# Fitting a nanobody to an enterococcal DUF1033 protein

How does a small binder grip a surface that mixes carboxylates, basic groups and exposed hydrophobic side chains? Charges need partners, nonpolar patches need cover, and any polar group that gives up water needs a hydrogen bond in return. Such a site lies on a DUF1033 family protein from an unclassified Enterococcus, and the binder here is a 114-residue nanobody.

Target sequence: MMYQVIEMYGDNEPWWFFEGWKDDIIDSHQFNNLADALLFYNRKLLELKSTHEIHKEHVGYLNAFWDHDDDRWCEECEDFLQQYFGLLLLKDGQVINLISNDNAPGLIANSKKYRCCKINYENNAQ

Starting nanobody: QVQLVESGGGLVQVGGSLRLSCVVSGSIPEYSKSGWYRQAPGKRREMVADISSSGRTEYAGSVKGRFTISRDNAKKTSYLQMNNVKPEDTGVYYCRLVQSQIYWGQGTQVTVSS

Modelled complex:
């Protein structure tokens, strides 16, 4: 049983899991049990909340943090994209199901490569 | 406690080449997203090149094919090789490192003259 606390940075909040999302991982720590993982996760959560202007939480230990002046030009989108820091806690590579009657979040793979809606982007490797 | 120090800037002739270096000091992880940004007078700071933690590179359209980003993790150093420089490449170049927050260097001036 493996728990991972993951930090991300890129074009998307951590809960989208678009194709290639692991390219945005900037740090990862592994733990054998949930208690140790949660201690590390909660410490990082406080650090990131104190460092960034905006924080949004999504069920399943998924967090986005951002700053208004942190964007990048996206040529495909012909627009600036907000950049996001992410903090995630995963169990065996999956989003942890906290409570479920109707909505048990899981790791969602998406066939779209980018979140940008201005350009219908099929597939392009450089 | 993380510090980024750029070097290698200066005066360069149109069509010439210049290599910028960014040395990272302090206690940092081996895997970080790093990049180079530039700022011309009266303009916003813009991305020039990025290299992801996995080594994937990305470039601004205006420098693609002319500039190359690379890094040497053992030396904690990133490089921007600038070839076939143009007047519009003039500006202050900043190296950037992304961890739990963004770290910037102090900047190094690049001036392209004819």
């Amino acid at each position: 049983m493996m728990y991972q606390v993951i930090e991300m940075y890129g074009d998307n909040e951590p809960w989208w899991f678009f194709e290639g999302w692991k390219d945005d991982i900037i740090d990862s720590h592994q733990f054998n049990n949930l208690a140790d993982a949660l201690l590390f996760y909660n410490r990082k959560l406080l650090e990131l909340k104190s460092t960034h202007e905006i924080h949004k939480e999504h069920v399943g230990y998924l967090n986005a943090f951002w700053d208004h002046d942190d964007d990048r030009w996206c040529e495909e989108c012909e627009d600036f994209l907000q950049q996001y820091f992410g903090l995630l806690l995963l169990k065996d590579g999956q989003v942890i199901n906290l409570i479920s009657n109707d909505n048990a979040p899981g790791l969602i793979a998406n066939s779209k490569k980018y979140r940008c809606c201005k350009i219908n982007y099929e597939n392009n490797a450089q | 406690q993380v510090q980024l120090v750029e070097s290698g800037g200066g005066l360069v002739q149109v069509g010439g080449s210049l290599r910028l270096s960014c040395v990272v000091s302090g206690s940092i992880p081996e895997y970080s997203k790093s990049g180079w940004y530039r700022q011309a007078p009266g303009k916003r700071r813009e991305m020039v090149a990025d290299i992801s933690s996995s080594g994937r590179t990305e470039y601004a359209g205006s420098v693609k094919g002319r500039f190359t980003i690379s890094r040497d993790n053992a030396k904690k150093t990133s490089y921007l090789q600038m070839n076939n420089v143009k007047p519009e490449d003039t500006g202050v170049y900043y190296c950037r490192l992304v961890q739990s927050q963004i770290y910037w260097g102090q900047g190094t001036q690049v001036t392209v003259s004819s």

Numbering runs sequentially along each chain, not by an antibody scheme. All structures and outcomes here come from computation, and none has been checked by experiment.

Initially, the binder's CDR3 covers target Y9 and F85 and hydrogen-bonds to target E7, K44 and H52. CDR2 meets target D23, I25 and R72, and the framework reaches target D71 and E75. Every mutation is in the binder, and each mutant is compared with the parent sequence, the best design up to that point.

## Mutant 1

What follows from changing K to R at position 33 and Q to R at position 101?

Prediction: The modelled interface improves. In CDR1, K33 only grazes target Y9 and I26, whereas R33 packs against Y9, hydrogen-bonds to its backbone and forms a salt bridge with target D24. In CDR3, R101 rests on target T51 as Q101 did. Arginine's broad guanidinium group at 33 plausibly explains the gain, though neither mutation is tested alone. Both enter the parent sequence.

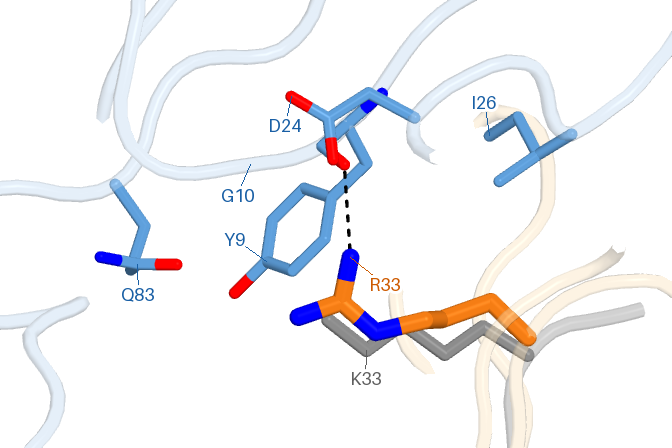
K to R at position 33 beside target Y9, D24 and I26, with the old side chain gray, the new one orange and target residues blue. Throughout, dashed lines are the polar contacts of just the one model drawn; the text goes by what most predictions agree on, which may be fewer bonds.

## Mutant 2

How does P to S at position 29, in CDR1, affect the complex?

Prediction: It is expected to hurt badly. P29 has no steady contact, and serine merely brushes target I26 and D27. Binder Y31 gains packing on target I25, D27 and S28, but R33 loses its packing on target Y9, and S53 and S100 lose hydrogen bonds to target I25 and E7. Removing proline's constraint may shift the loop unfavorably in this background.

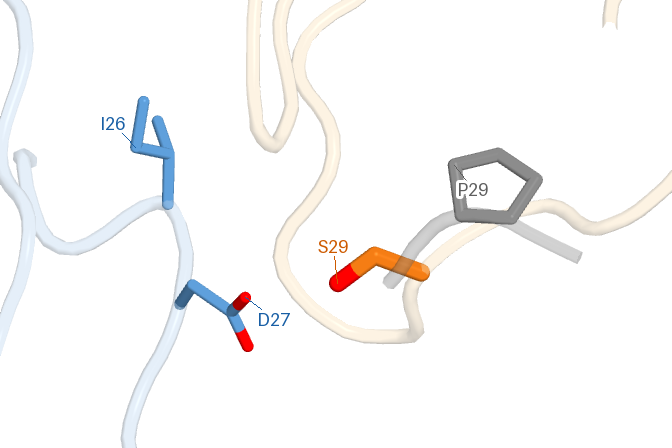
P to S at position 29, near target I26 and D27.

## Mutant 3

What happens with S to D at position 32 and V to I at position 98?

Prediction: The modelled interface deteriorates sharply, and no reliable pose emerges. In the parent sequence, S32 skims target I26 while V98 sits against target Y9 and F85. A new charge near an acidic surface or extra bulk against the rings could be responsible.

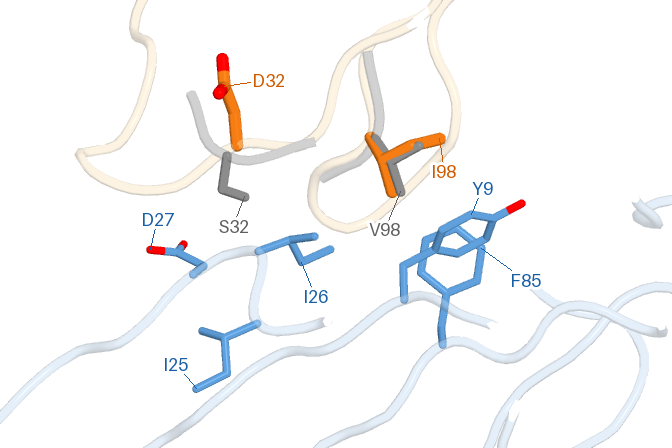
V to I at position 98 and S to D at position 32, with target Y9, I26, D27 and F85.

## Mutant 4

What about S to R at position 32, V to I at 98 and S to R at 100?

Prediction: These are expected to hurt greatly, leaving the pose uncertain. S100 normally hydrogen-bonds to target E7 and K44, and arginine may be too long for that niche. Isoleucine at 98 is shared with mutant 3, which makes it suspect without isolating it.

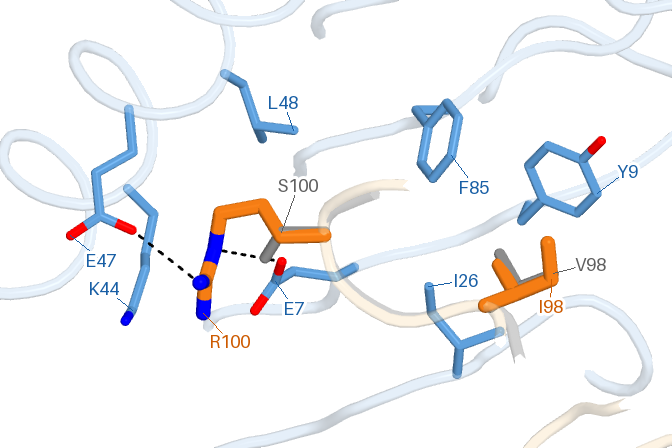
S to R at position 100 and V to I at position 98, with target E7, Y9, K44 and F85.

## Mutant 5

How does the binder fare with R to P at position 56, R to S at 96 and Q to S at 99?

Prediction: The modelled interface deteriorates severely and has no dependable pose. The mutations remove R56's salt bridge to target D23 and R96's contacts with target Y9 and D70, while Q99 had only light contact. Losing positive charge opposite these carboxylates is a plausible cause, as is proline's restriction of CDR2.

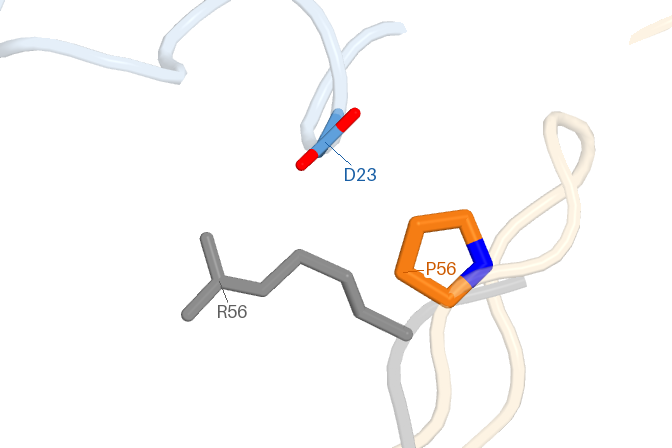
R to P at position 56, beside target D23.

## Mutant 6

What results from S to K at positions 53 and 54, with S to H at 100?

Prediction: A large deterioration follows, and the model cannot place the binder with confidence. The three serines hydrogen-bond to the target: S53 to the I25 backbone, S54 to D23, and S100 to E7, K44 and H52. Larger side chains may not fit such close contacts, even where lysine offers a complementary charge.

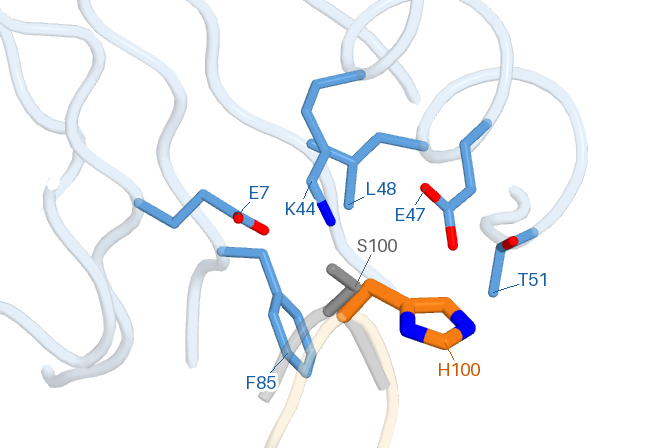
S to H at position 100, among target E7, K44, E47 and F85.

## Mutant 7

What does Y to F at position 31 do?

Prediction: The modelled interface is essentially unchanged. Y31 has no persistent contact, while F31 packs against target I26. The hydroxyl seems dispensable, but the new packing brings no clear benefit, so the parent sequence keeps tyrosine.

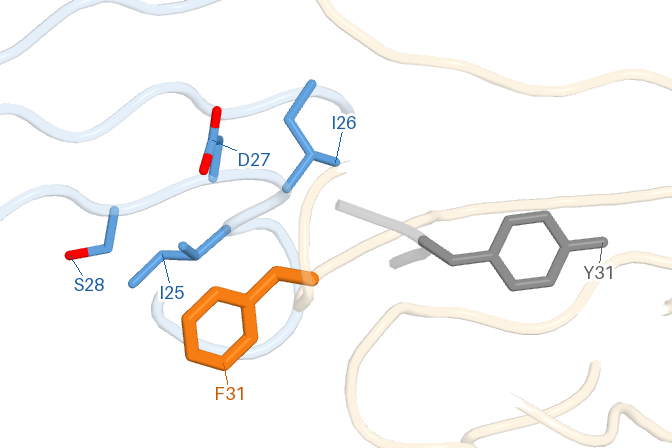
Y to F at position 31 near target I25, I26, D27 and S28, with the old binder laid onto the new pose.

## Mutant 8

What is the effect of R to Q at position 33, R to L at 96 and S to D at 100?

Prediction: The combination is expected to hurt heavily, and no convincing pose remains. Both arginines lie against target Y9, pairing with target D24 and D70 respectively. Their charges disappear just as a carboxylate arrives near target E7, so an electrostatic mismatch is a reasonable inference.

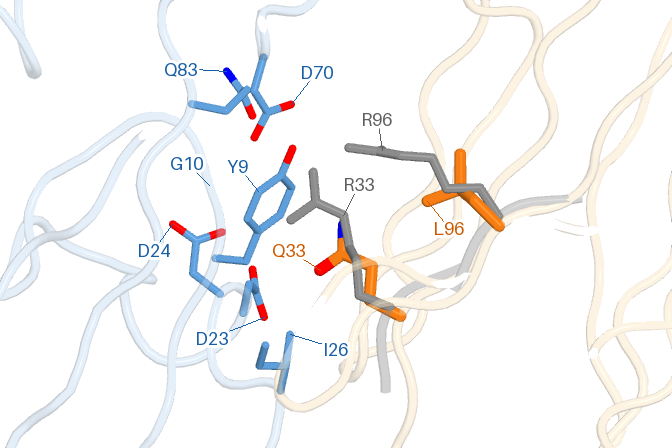
R to Q at position 33 and R to L at position 96 near target Y9, D24 and D70, with the mutant laid onto the earlier design's pose.

## Mutant 9

Consider E to D at position 58, Y to R at 59 and V to A at 98. What changes?

Prediction: The modelled interface deteriorates. D58 keeps the salt bridge to target R72, position 59 stays out of steady contact, and A98 still touches target Y9 and F85. These contacts do not explain the decline, although alanine may cover the rings less fully.

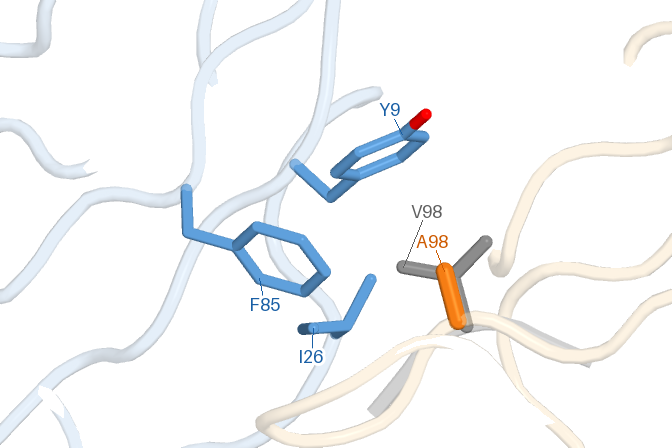
V to A at position 98, beside target Y9, I26 and F85.

## Mutant 10

What comes of S to G at position 53, in CDR2?

Prediction: This mutation is expected to help. Serine's hydrogen bond to the target I25 backbone disappears, and glycine only grazes target D23 and I25. The contacts alone do not explain the gain; glycine may give the loop room or freedom to settle. G53 joins the parent sequence.

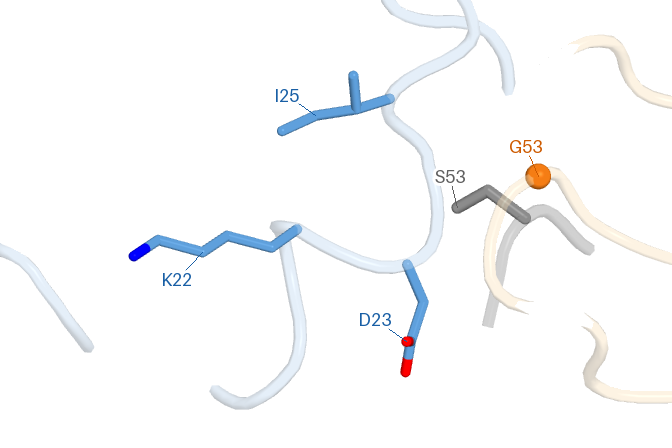
S to G at position 53, near target K22, D23 and I25.

## Mutant 11

How do V to W at position 98 and R to V at 101 play out?

Prediction: The modelled interface deteriorates drastically, with no trustworthy pose. Tryptophan may overfill valine's place against target Y9 and F85, while valine at 101 may fall short of target T51, which arginine reaches. Their effects cannot be separated.

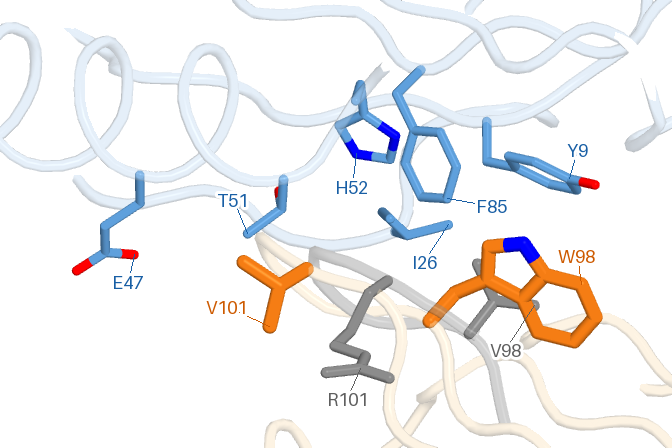
V to W at position 98 and R to V at position 101, with target Y9, T51, H52 and F85.

## Mutant 12

With G53 in place, what does P to S at position 29 do?

Prediction: It is again expected to hurt badly. P29 now packs against target D27, which serine barely reaches. Binder Y31 picks up target S28, but S54 and S100 lose hydrogen bonds to target D23 and H52, and R101 leaves target T51. The disturbance appears to spread beyond CDR1.

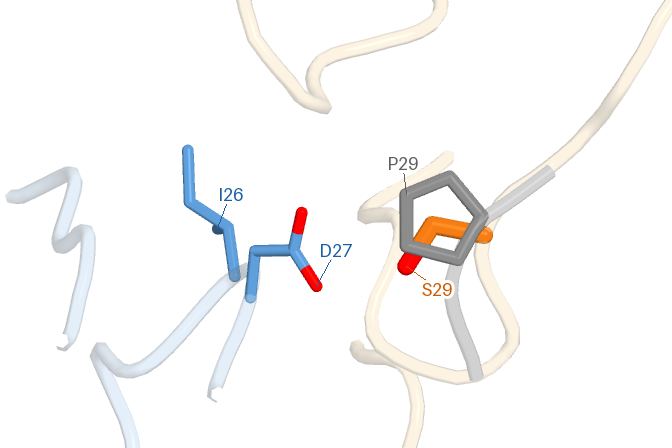
P to S at position 29, beside target I26 and D27.

## Mutant 13

What happens with S to F at position 32, G to L at 53 and R to D at 101?

Prediction: The modelled interface deteriorates. F32 finds no steady partner, D101 stays on target T51, and L53 packs against target I25 and I26. Binder R33 also gains I26 but loses its salt bridge to target D24, while S54 and P29 lose target D23 and D27. Leucine's bulk may displace these neighbors, though it is not tested alone.

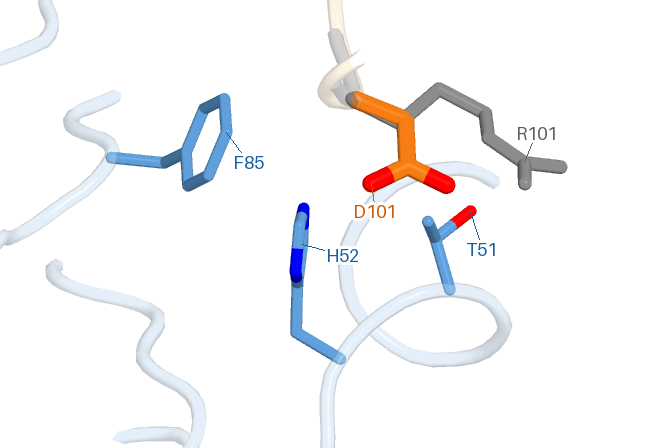
R to D at position 101, near target T51, H52 and F85.

## Mutant 14

What follows from Y to W at position 31, S to K at 100 and R to Y at 101?

Prediction: The modelled interface deteriorates markedly, and its pose is unresolved. In the parent sequence, Y31 now lies on target I26 and R101 on target T51. Lysine at 100 could pair with target E7, but it would also approach target K44 and may crowd serine's niche.

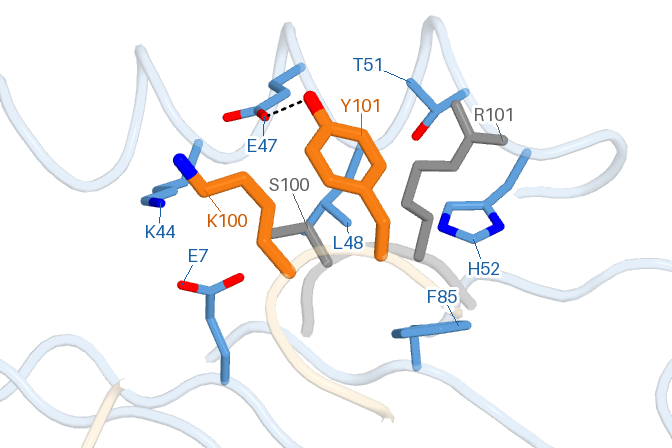
S to K at position 100 and R to Y at position 101, with target E7, K44, T51 and H52.

## Mutant 15

What results from P to S at position 29, Y to M at 31 and R to K at 56?

Prediction: Together they are expected to help. S29 keeps proline's packing on target D27 and adds a hydrogen bond to the target I26 backbone. M31 spreads across target I25, I26 and D27, where tyrosine covered only I26. K56 gives up the salt bridge to target D23, and binder I102 leaves target Y9.

Since serine at 29 hurts alone, its effect depends on context; flexible methionine may let it settle against the target strand. All three mutations enter the parent sequence.

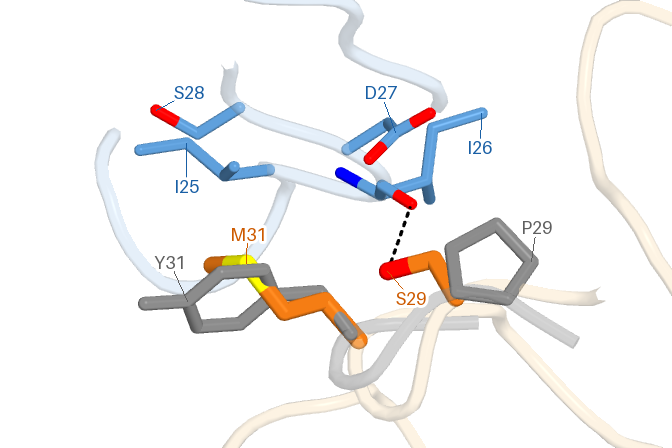
Y to M at position 31 and P to S at position 29, along target I25, I26, D27 and S28.

## Mutant 16

How does M to I at position 31 compare?

Prediction: The modelled interface deteriorates. I31 makes no lasting contact, and S29 loses its hold on target I26 and D27, although binder S32 and R33 move onto I26. Hydrophobicity alone seems insufficient: branched isoleucine may lack methionine's reach and adaptability.

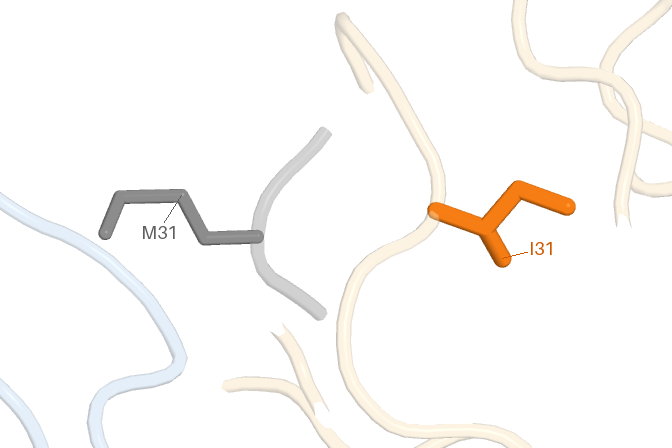
M to I at position 31, with the old binder laid onto the new pose and no target residue close enough to draw.

## Mutant 17

What about M to Y at position 31 with R to Q at 101?

Prediction: These are expected to hurt substantially. Y31 packs along target I25 through S28, and binder R33 and I102 gain contacts. However, Q101 leaves target T51, and S100 loses its hydrogen bonds to target E7, K44 and H52. Either mutation could be responsible, though S29 with Y31 also fares poorly in mutants 2 and 12.

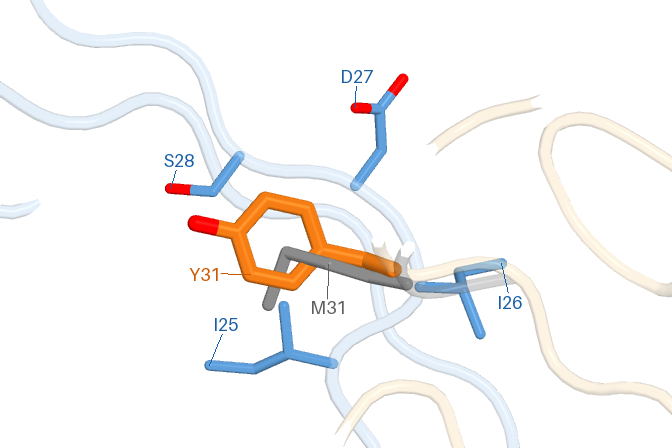
M to Y at position 31, along target I25, I26, D27 and S28.

## What this target wants from a binder

The best design is mutant 15, carrying S29, M31, R33, G53, K56 and R101. Its modelled interface is confident and much improved over the start.

Final nanobody: QVQLVESGGGLVQVGGSLRLSCVVSGSISEMSRSGWYRQAPGKRREMVADISGSGKTEYAGSVKGRFTISRDNAKKTSYLQMNNVKPEDTGVYYCRLVQSRIYWGQGTQVTVSS

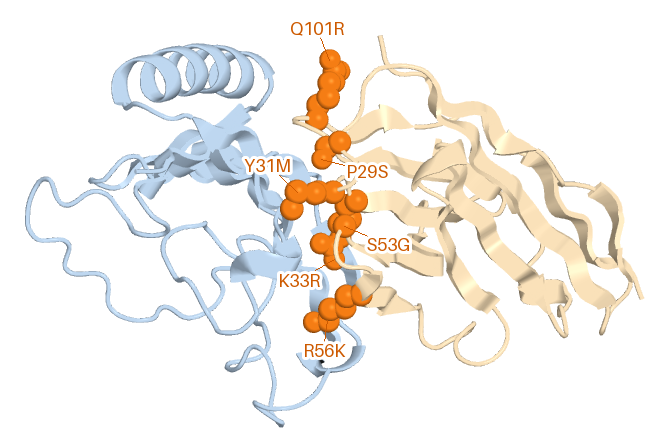
The whole final complex, with the target pale blue, the binder pale orange and side chains that differ from the start as orange spheres.

The predictions favor a binder that surrounds target Y9 with arginines at 33 and 96, the former also pairing with target D24, and places a modest hydrophobic valine at 98 against target Y9 and F85. They favor a small hydroxyl side chain at 100 for target E7 and K44, with arginine at 101 on target T51. Much of this evidence comes from combined mutations, so individual contributions remain uncertain.

Along target I25 to D27, the preference is for flexible methionine at 31, with serine at 29 in that company, and glycine at 53. Binder S54 and Q99 hydrogen-bond to target D23 and D27. Binder R44 and E58 form salt bridges with target D71 and R72, and the G61 backbone bonds to target E75, although positions 44 and 61 are never varied.

The predictions argue against bulk at 53, 98 and 100, stripping the arginines around target Y9, isoleucine at 31, and serine at 29 beside tyrosine at 31. New packing is a poor bargain in these models when it costs established hydrogen bonds and salt bridges elsewhere.